The surface that this binder covers, on an MmcQ/YjbR family DNA-binding protein from Actinomycetota, is built mostly from helices. Aspartates and glutamates make much of it acidic, while alanines, leucines and a phenylalanine offer some nonpolar surface.

The target sequence is: MVARVAAICLALPETHEQDAWIGVRWRIRQRTFAHLAHVDPRGGSVFGLAARLRSPADVITFRSSGAELDALVHSGLPFYKPDWSPHVIGMVLDDDTDWDEVAELLSDSYCLMAPKKLARLVQPPA

The starting design, a 64-residue minibinder, is: PSRRSRNRRAILRAFRALRKGEDRLKDAARRTGSGEDIRAAREFSKLKRVLTPILLSIHAVLRQ

In silico complex, binder last:
Amino acid sequence: MVARVAAICLALPETHEQDAWIGVRWRIRQRTFAHLAHVDPRGGSVFGLAARLRSPADVITFRSSGAELDALVHSGLPFYKPDWSPHVIGMVLDDDTDWDEVAELLSDSYCLMAPKKLARLVQPPA
Amino acid sequence: PSRRSRNRRAILRAFRALRKGEDRLKDAARRTGSGEDIRAAREFSKLKRVLTPILLSIHAVLRQ
Repeated sequence: MVARVAAICLALPETHEQDAWIGVRWRIRQRTFAHLAHVDPRGGSVFGLAARLRSPADVITFRSSGAELDALVHSGLPFYKPDWSPHVIGMVLDDDTDWDEVAELLSDSYCLMAPKKLARLVQPPA
Repeated sequence: PSRRSRNRRAILRAFRALRKGEDRLKDAARRTGSGEDIRAAREFSKLKRVLTPILLSIHAVLRQ
């Protein structure tokens, strides 16, 4: 999980990886566009509570907006909507995860957070 | 990849294309100030406004 998410994120211009209190986050300048955490629901973390996990799992959170966010919220699992920010969406990762979809979602999140100059350099994942 | 995720990706790609097209036309209108470019941006925004609820309805059907 970490290696696959890192490969997607670090391919984006000027992205840096940073350990967080829980998990790992990827940032452009001072803004976070992706966060991966391994959460145990018994740990009481907001990531685990918001995802309504019943067992330990990997989750990512990222940014979305507008009609795109509306579509993701209403998709149901593997997506969930954390309460703490209006533009953050979560996704539970598992063996059925579509990694091309993850690449597209994280690339779009990056483009929302990045300066326009850098966002214009971003290509759709192959 | 599941059929549901492929369908969702197609819908999300459509929304991104509409947003990017609108932004491109608005940028052109801002740079030139011409009536033609302003009119093109306005017509595209009307198209996007009409298509948005249709795409959301298609997404709702496909997520079942």

All structures and outcomes here are computed, and none has been checked by experiment.

The binder's first helix presents Arg8, Arg9, Arg13, Arg16 and Arg19 to the target's acidic side chains, with Leu12 and Phe15 packed among them. From the second helix, His59 and Arg63 reach the target around Ser75. Every substitution is made in the binder, and each design is built on and compared with the best design so far.

The first design changes arginine 4 to isoleucine and phenylalanine 15 to lysine. Arg4 only grazes the target's Leu77, whereas Phe15 rests on its Ala67 and Glu68. The modelled interaction gets much weaker, and the binder can no longer be placed reliably. Losing the ring's packing is the likelier cause, though the two substitutions are not separated.

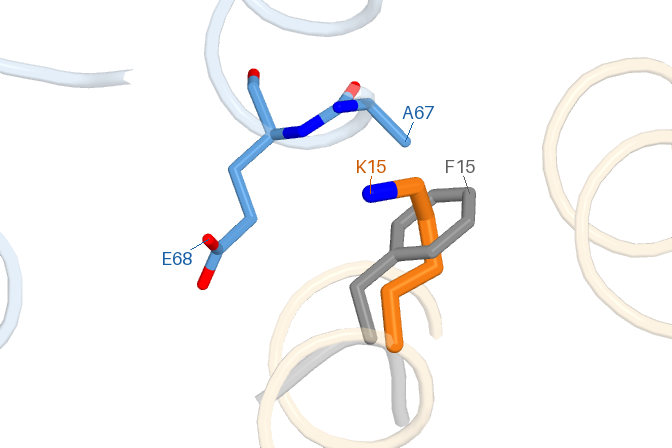
Phenylalanine 15 to lysine, overlaid on the earlier pose, with the old side chain in gray, the new one in orange and target Ala67 and Glu68 in blue. These views use one predicted model apiece and draw its polar contacts as dashes; the text follows the consensus of the predictions, so the two can differ.

Next comes arginine 9 to lysine. Arg9 forms salt bridges with target Asp98 and Glu104 and lies against Asp100 and Glu101. This design is predicted to bind more weakly, and its position on the target is uncertain. Lysine keeps the charge, so the difference probably lies in arginine's longer reach and broad guanidinium group, which can span neighbouring carboxylates.

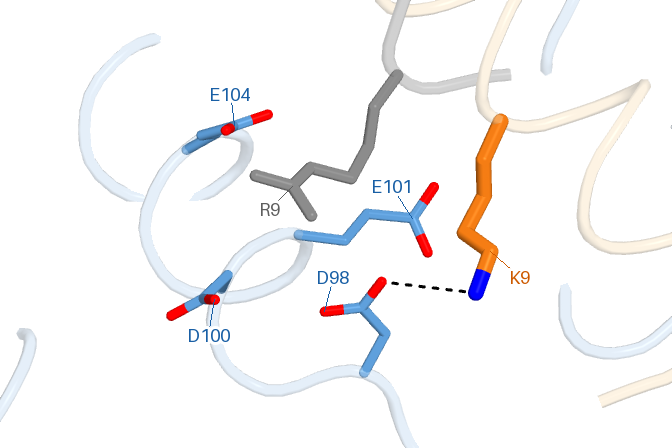
Arginine 9 to lysine, with target Asp98, Asp100, Glu101 and Glu104.

Another design pairs proline 1 to tyrosine with arginine 16 to tyrosine. Pro1, in the opening loop, touches target Asp98; Arg16 pairs with target Glu104 and lies along Glu68 and Asp108. Predicted binding is far weaker, with no dependable arrangement of the complex. Removing a positive charge from among these acids is a plausible cause, but either substitution could contribute.

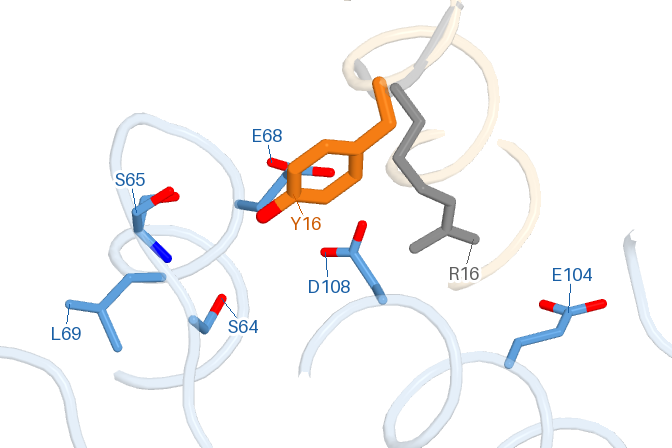
Arginine 16 to tyrosine, overlaid on the earlier pose, with target Ser64, Ser65, Glu68, Leu69, Glu104 and Asp108.

Changing arginine 9 to tryptophan revisits the residue that bridges target Asp98 and Glu104. The modelled interaction becomes much weaker, and no clear pose emerges. Tryptophan fares worse than lysine, presumably because it gives up the charge as well as the shape.

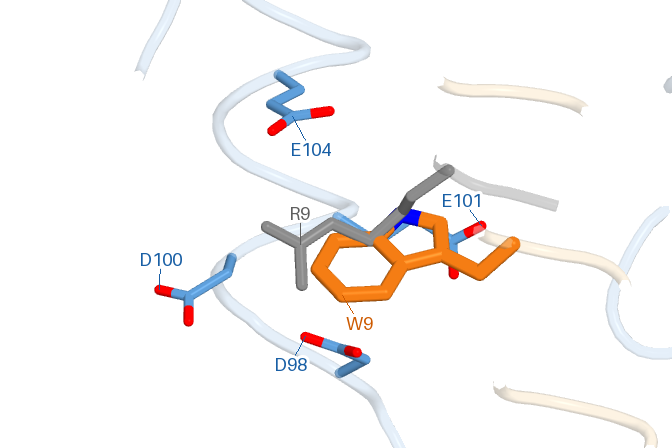
Arginine 9 to tryptophan, with target Asp98, Asp100, Glu101 and Glu104.

On the second helix, threonine 52 to asparagine replaces a residue that only brushes target Ala67. The design is predicted to bind more tightly, and Asn52 is carried forward. It settles against Ala67, while binder Arg63 gains packing against target His74. Asparagine's extra reach may let this helix sit more snugly.

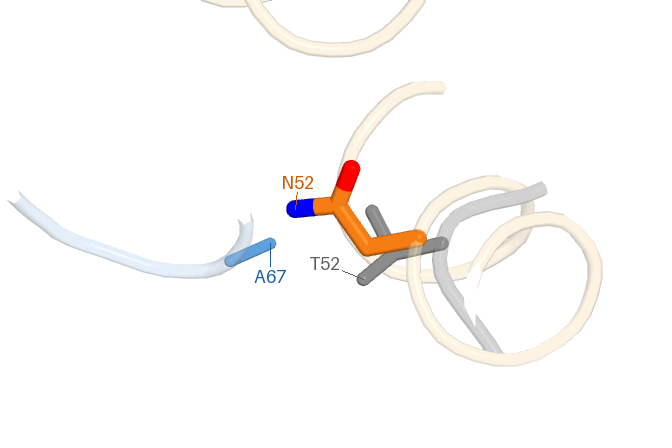
Threonine 52 to asparagine, with target Ala67.

Back on the first helix, the next substitution is lysine 20 to tyrosine. Lys20 scarcely reaches target Asp108. The modelled interaction gets much stronger, making this the best design so far. Tyr20 hydrogen bonds to Asp108 and lies against target Gln123 and Pro124. Binder Arg16 trades its salt bridge with target Glu104 for one with Asp108, and binder Leu56 now meets target Ala67 and Asp70. Tyrosine probably suits this spot because it offers both a hydroxyl for the acid and a ring for packing.

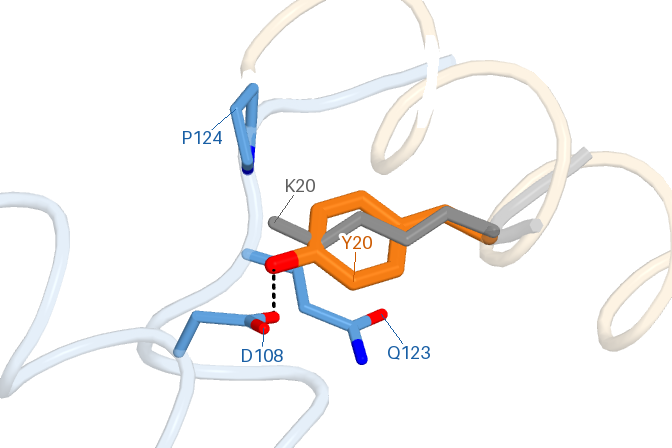
Lysine 20 to tyrosine, with target Asp108, Gln123 and Pro124.

With Asn52 and Tyr20 in place, consider arginine 8 to isoleucine. Arg8 leans on target Phe79 and forms a salt bridge with Glu101. The result is predicted to bind far more weakly. Ile8 makes no lasting contact, binder His59 loses its hold on target Ser75, and binder Arg16 swings back from Asp108 to Glu104. A short, branched side chain apparently replaces neither arginine's reach nor its charge.

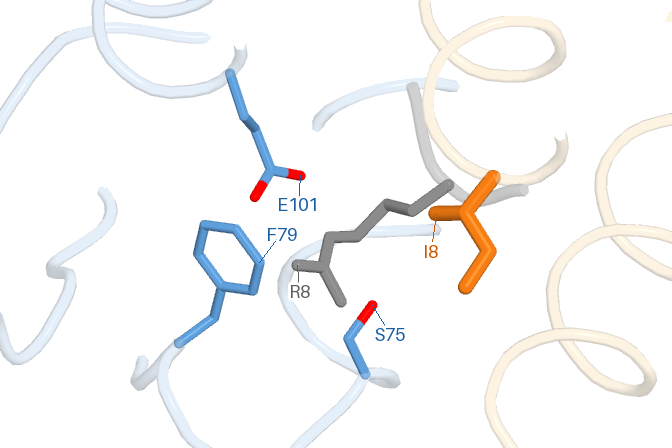
Arginine 8 to isoleucine, with target Ser75, Phe79 and Glu101.

Further along the first helix, arginine 30 to alanine removes a positive charge close to the target's Lys116. Predicted binding is essentially unchanged, and the substitution is not kept. Ala30 has no stable partner, and binder Leu56 loses contact with target Asp70. Any repulsion between the like charges seems to cost little.

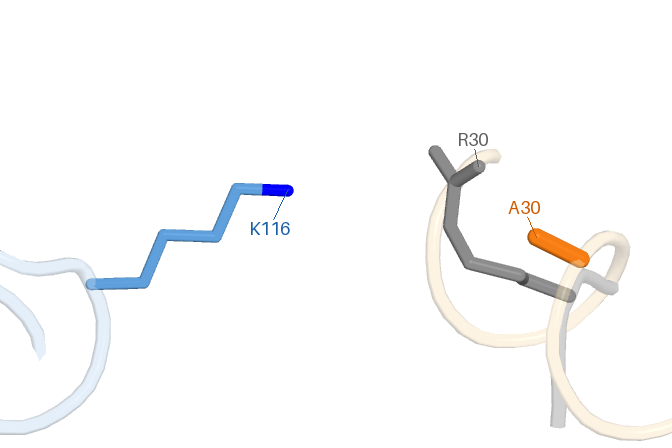
Arginine 30 to alanine, with target Lys116.

Arginine 30 to lysine puts a different basic residue beside target Lys116. The modelled interaction holds level, so Arg30 stays. The like charges remain close, and binder Arg24 picks up a contact with target Ala126. Position 30 appears fairly indifferent to these side chains.

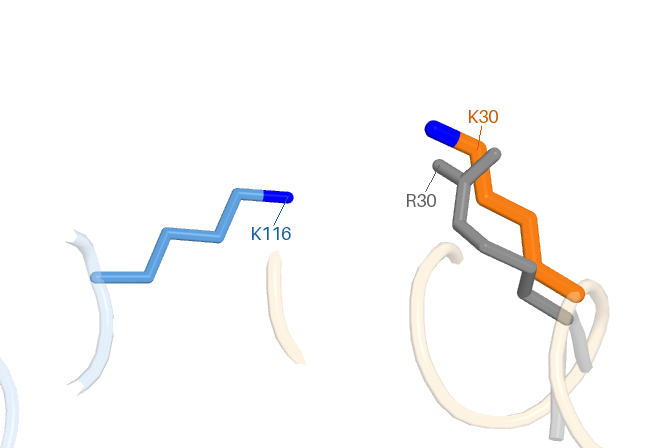
Arginine 30 to lysine, with target Lys116.

A charge reversal follows, arginine 24 to aspartate. Arg24 lies against target Arg120, despite their like charges, and hydrogen bonds to Gln123. This design is predicted to bind more weakly. Asp24 does form a salt bridge with Arg120, but the packing and hydrogen bond disappear. So do binder Arg16's bridge to target Glu68 and binder Leu56's contacts with target Ala67 and Asp70. The new charge pair seemingly cannot repay those losses.

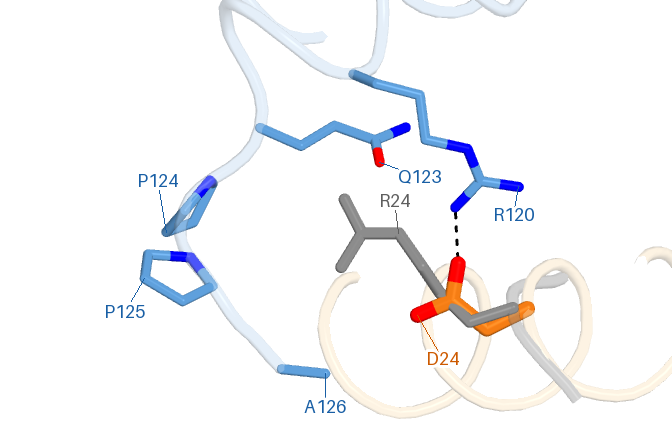
Arginine 24 to aspartate, with target Arg120, Gln123, Pro124, Pro125 and Ala126.

Proline 1 to alanine alters the tip of the chain, which now only skims target Asp98. There is no real change in predicted binding, and Pro1 is retained. Ala1 touches Asp98 just as lightly, suggesting a peripheral role, and binder Arg24 again gains contact with target Ala126.

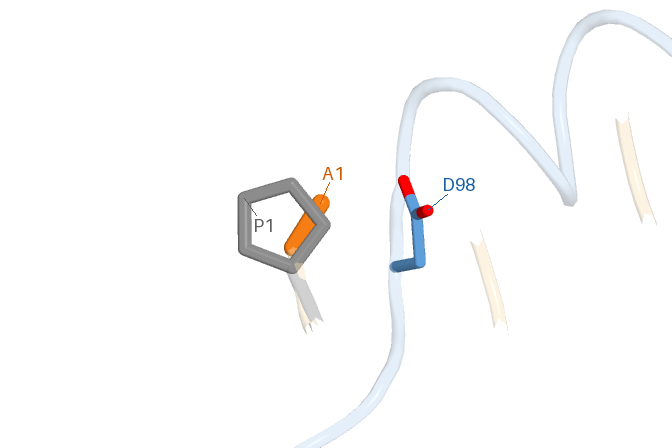
Proline 1 to alanine, with target Asp98.

The next design combines aspartate 27 to phenylalanine with arginine 30 to leucine. Asp27 forms salt bridges with target Lys116 and Arg120, and Arg30 sits near that same lysine. The modelled interaction gets weaker. Phe27 rests on Arg120, Leu30 finds no consistent partner, and binder Arg24's charge is no longer close to Arg120. Since position 30 tolerates other substitutions, the lost salt bridges are the likelier explanation, although Leu30 is not tested alone.

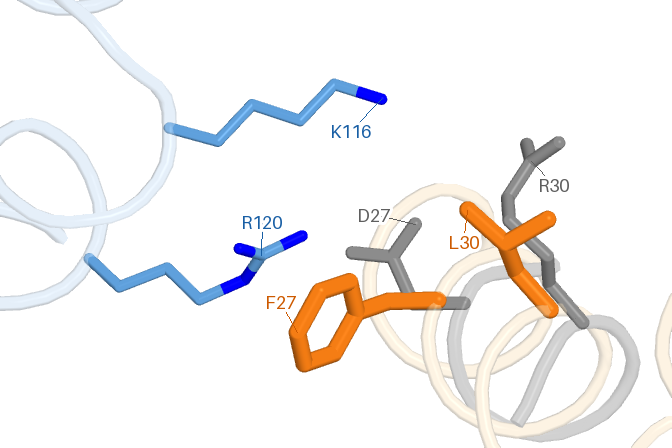
Aspartate 27 to phenylalanine and arginine 30 to leucine, with target Lys116 and Arg120.

Arginine 13 to histidine replaces a residue that forms a salt bridge with target Glu104. Predicted affinity stays about the same, and Arg13 remains. His13 hydrogen bonds to Glu104 and packs against it, which may make up for the missing bridge.

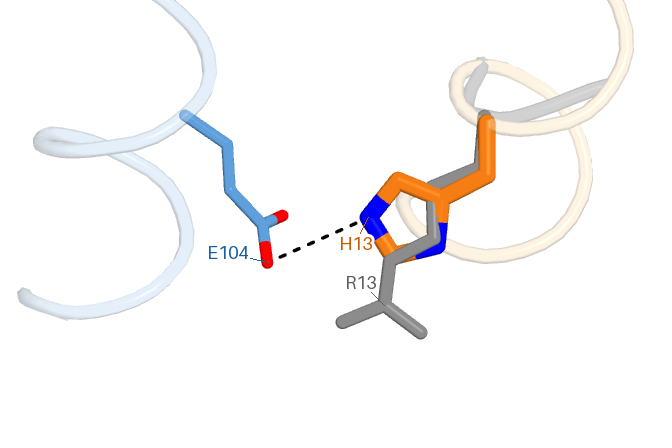
Arginine 13 to histidine, with target Glu104.

Now take tyrosine 20 to arginine. The tyrosine hydrogen bonds to target Asp108 and covers Gln123 and Pro124. This variant is predicted to bind more weakly. Arg20 makes a salt bridge with Asp108 and still touches Gln123, but misses Pro124, and binder Leu56 leaves target Ala67. Together with the original lysine, this suggests that ring packing is worth more here than positive charge.

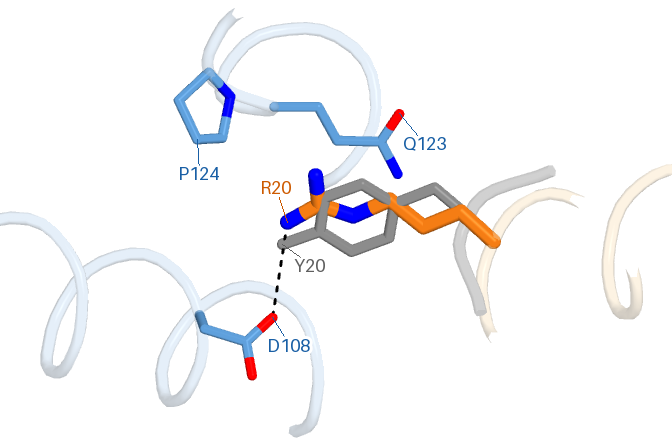
Tyrosine 20 to arginine, with target Asp108, Gln123 and Pro124.

Phenylalanine 15 to arginine puts a basic side chain where the ring meets target Ala67 and Glu68. The modelled interaction weakens sharply, leaving no trustworthy pose. Both designs with a positive residue here fare poorly, so this position probably needs nonpolar packing despite the nearby glutamate.

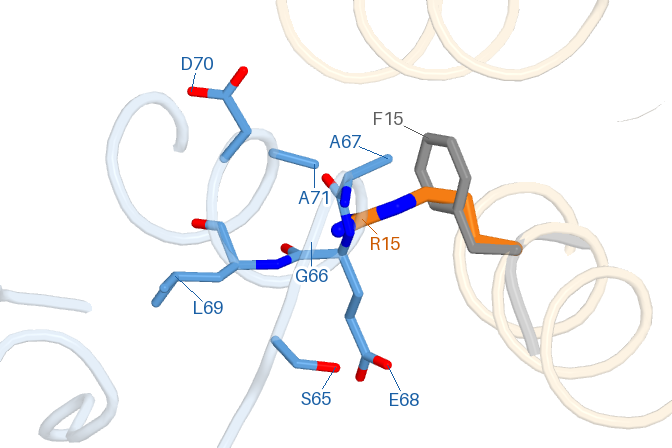
Phenylalanine 15 to arginine, overlaid on the earlier pose, with target Ser65 through Ala71.

Arginine 4 to serine and leucine 12 to tyrosine come together. Arg4 has no persistent contact, while Leu12 sits against target Glu68 and Leu72. The design is predicted to bind about as tightly as before, and neither substitution is kept. Tyr12 preserves that packing and adds a hydrogen bond to target Ser75. Binder Pro1 and Arg8 gain some packing and Arg16 loses some, so the changes may cancel.

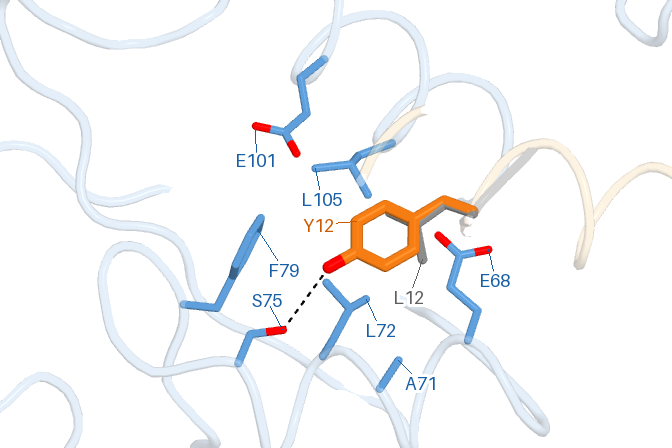
Leucine 12 to tyrosine, with target Glu68, Ala71, Leu72, Ser75, Phe79, Glu101 and Leu105.

Another pair is aspartate 23 to glutamate, on the first helix, and proline 53 to serine, on the second. Asp23 just reaches target Arg120, and Pro53 has no regular contact. The modelled interaction gets stronger, and both substitutions are carried forward. Glu23 only brushes target Arg120 and Gln123, and Ser53 gains no firm partner. Binder Pro1 settles onto target Asp98, while binder Leu12 and Arg16 lose packing against target Leu72 and Glu68, respectively. These contacts do not explain the gain. Removing a proline may steady the second helix, but neither substitution can be credited alone.

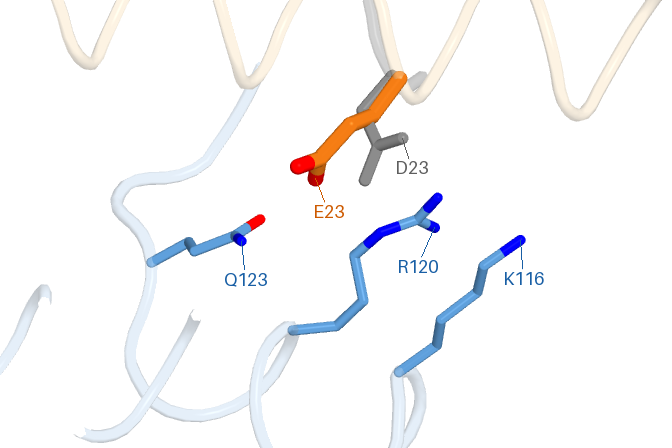
Aspartate 23 to glutamate, with target Lys116, Arg120 and Gln123.

Leucine 12 to lysine places a positive charge where the leucine rests on target Glu68. Predicted binding becomes far weaker, and the binder has no well-defined position. Since the design containing Tyr12 holds level, this site seems to accept a larger neutral side chain but not a partly buried charge.

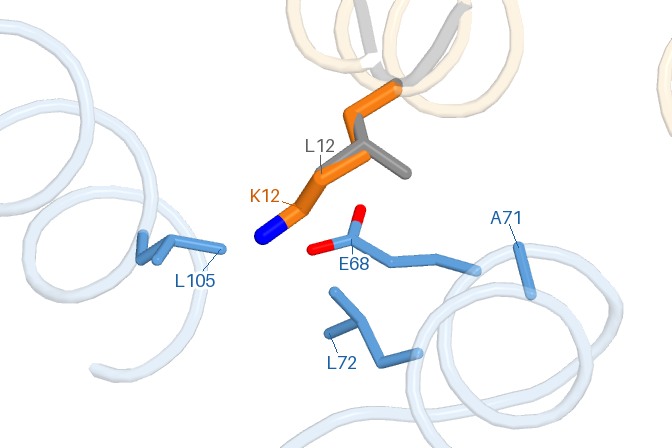
Leucine 12 to lysine, overlaid on the earlier pose, with target Glu68, Ala71, Leu72 and Leu105.

The best design overall carries Tyr20, Glu23, Asn52 and Ser53. It is predicted to bind much more tightly than the starting design, with a confidently modelled interface. Its sequence is: PSRRSRNRRAILRAFRALRYGEERLKDAARRTGSGEDIRAAREFSKLKRVLNSILLSIHAVLRQ

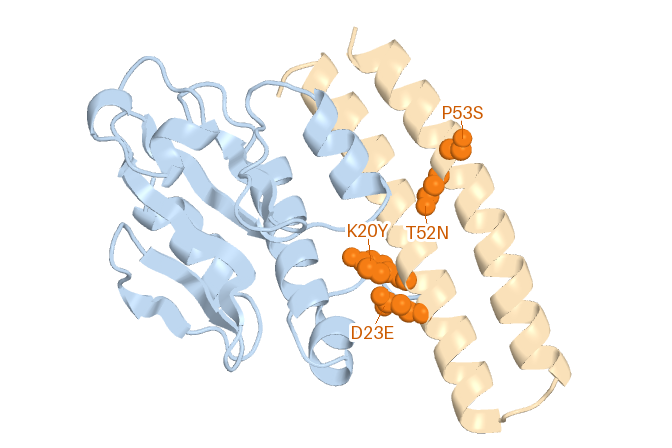
The whole final complex, with the target in pale blue, the binder in pale orange and the side chains that differ from the start as orange spheres.

Against this target, the predictions favor a first helix that presents arginines to the acidic patch: Arg8 to target Glu101 and neighbouring Phe79, Arg9 to Asp98 and Glu104, and probably Arg16 to Glu68 and Asp108. Between them, they favor uncharged packing residues, with phenylalanine at binder position 15 and leucine, or perhaps tyrosine, at 12. Tyrosine at 20 extends the interface from target Asp108 to Gln123 and Pro124. Beyond it, binder Arg24 and probably Asp27 are worth keeping, while positions 13 and 30 allow some freedom. On the second helix, asparagine is favored at 52, and serine at 53 is favored in combination with Glu23.

The predictions disfavor replacing the arginines at 8 and 9, putting positive charge at 12 or 15, and trading the packing and hydrogen bonds at 20 or 24 for a salt bridge.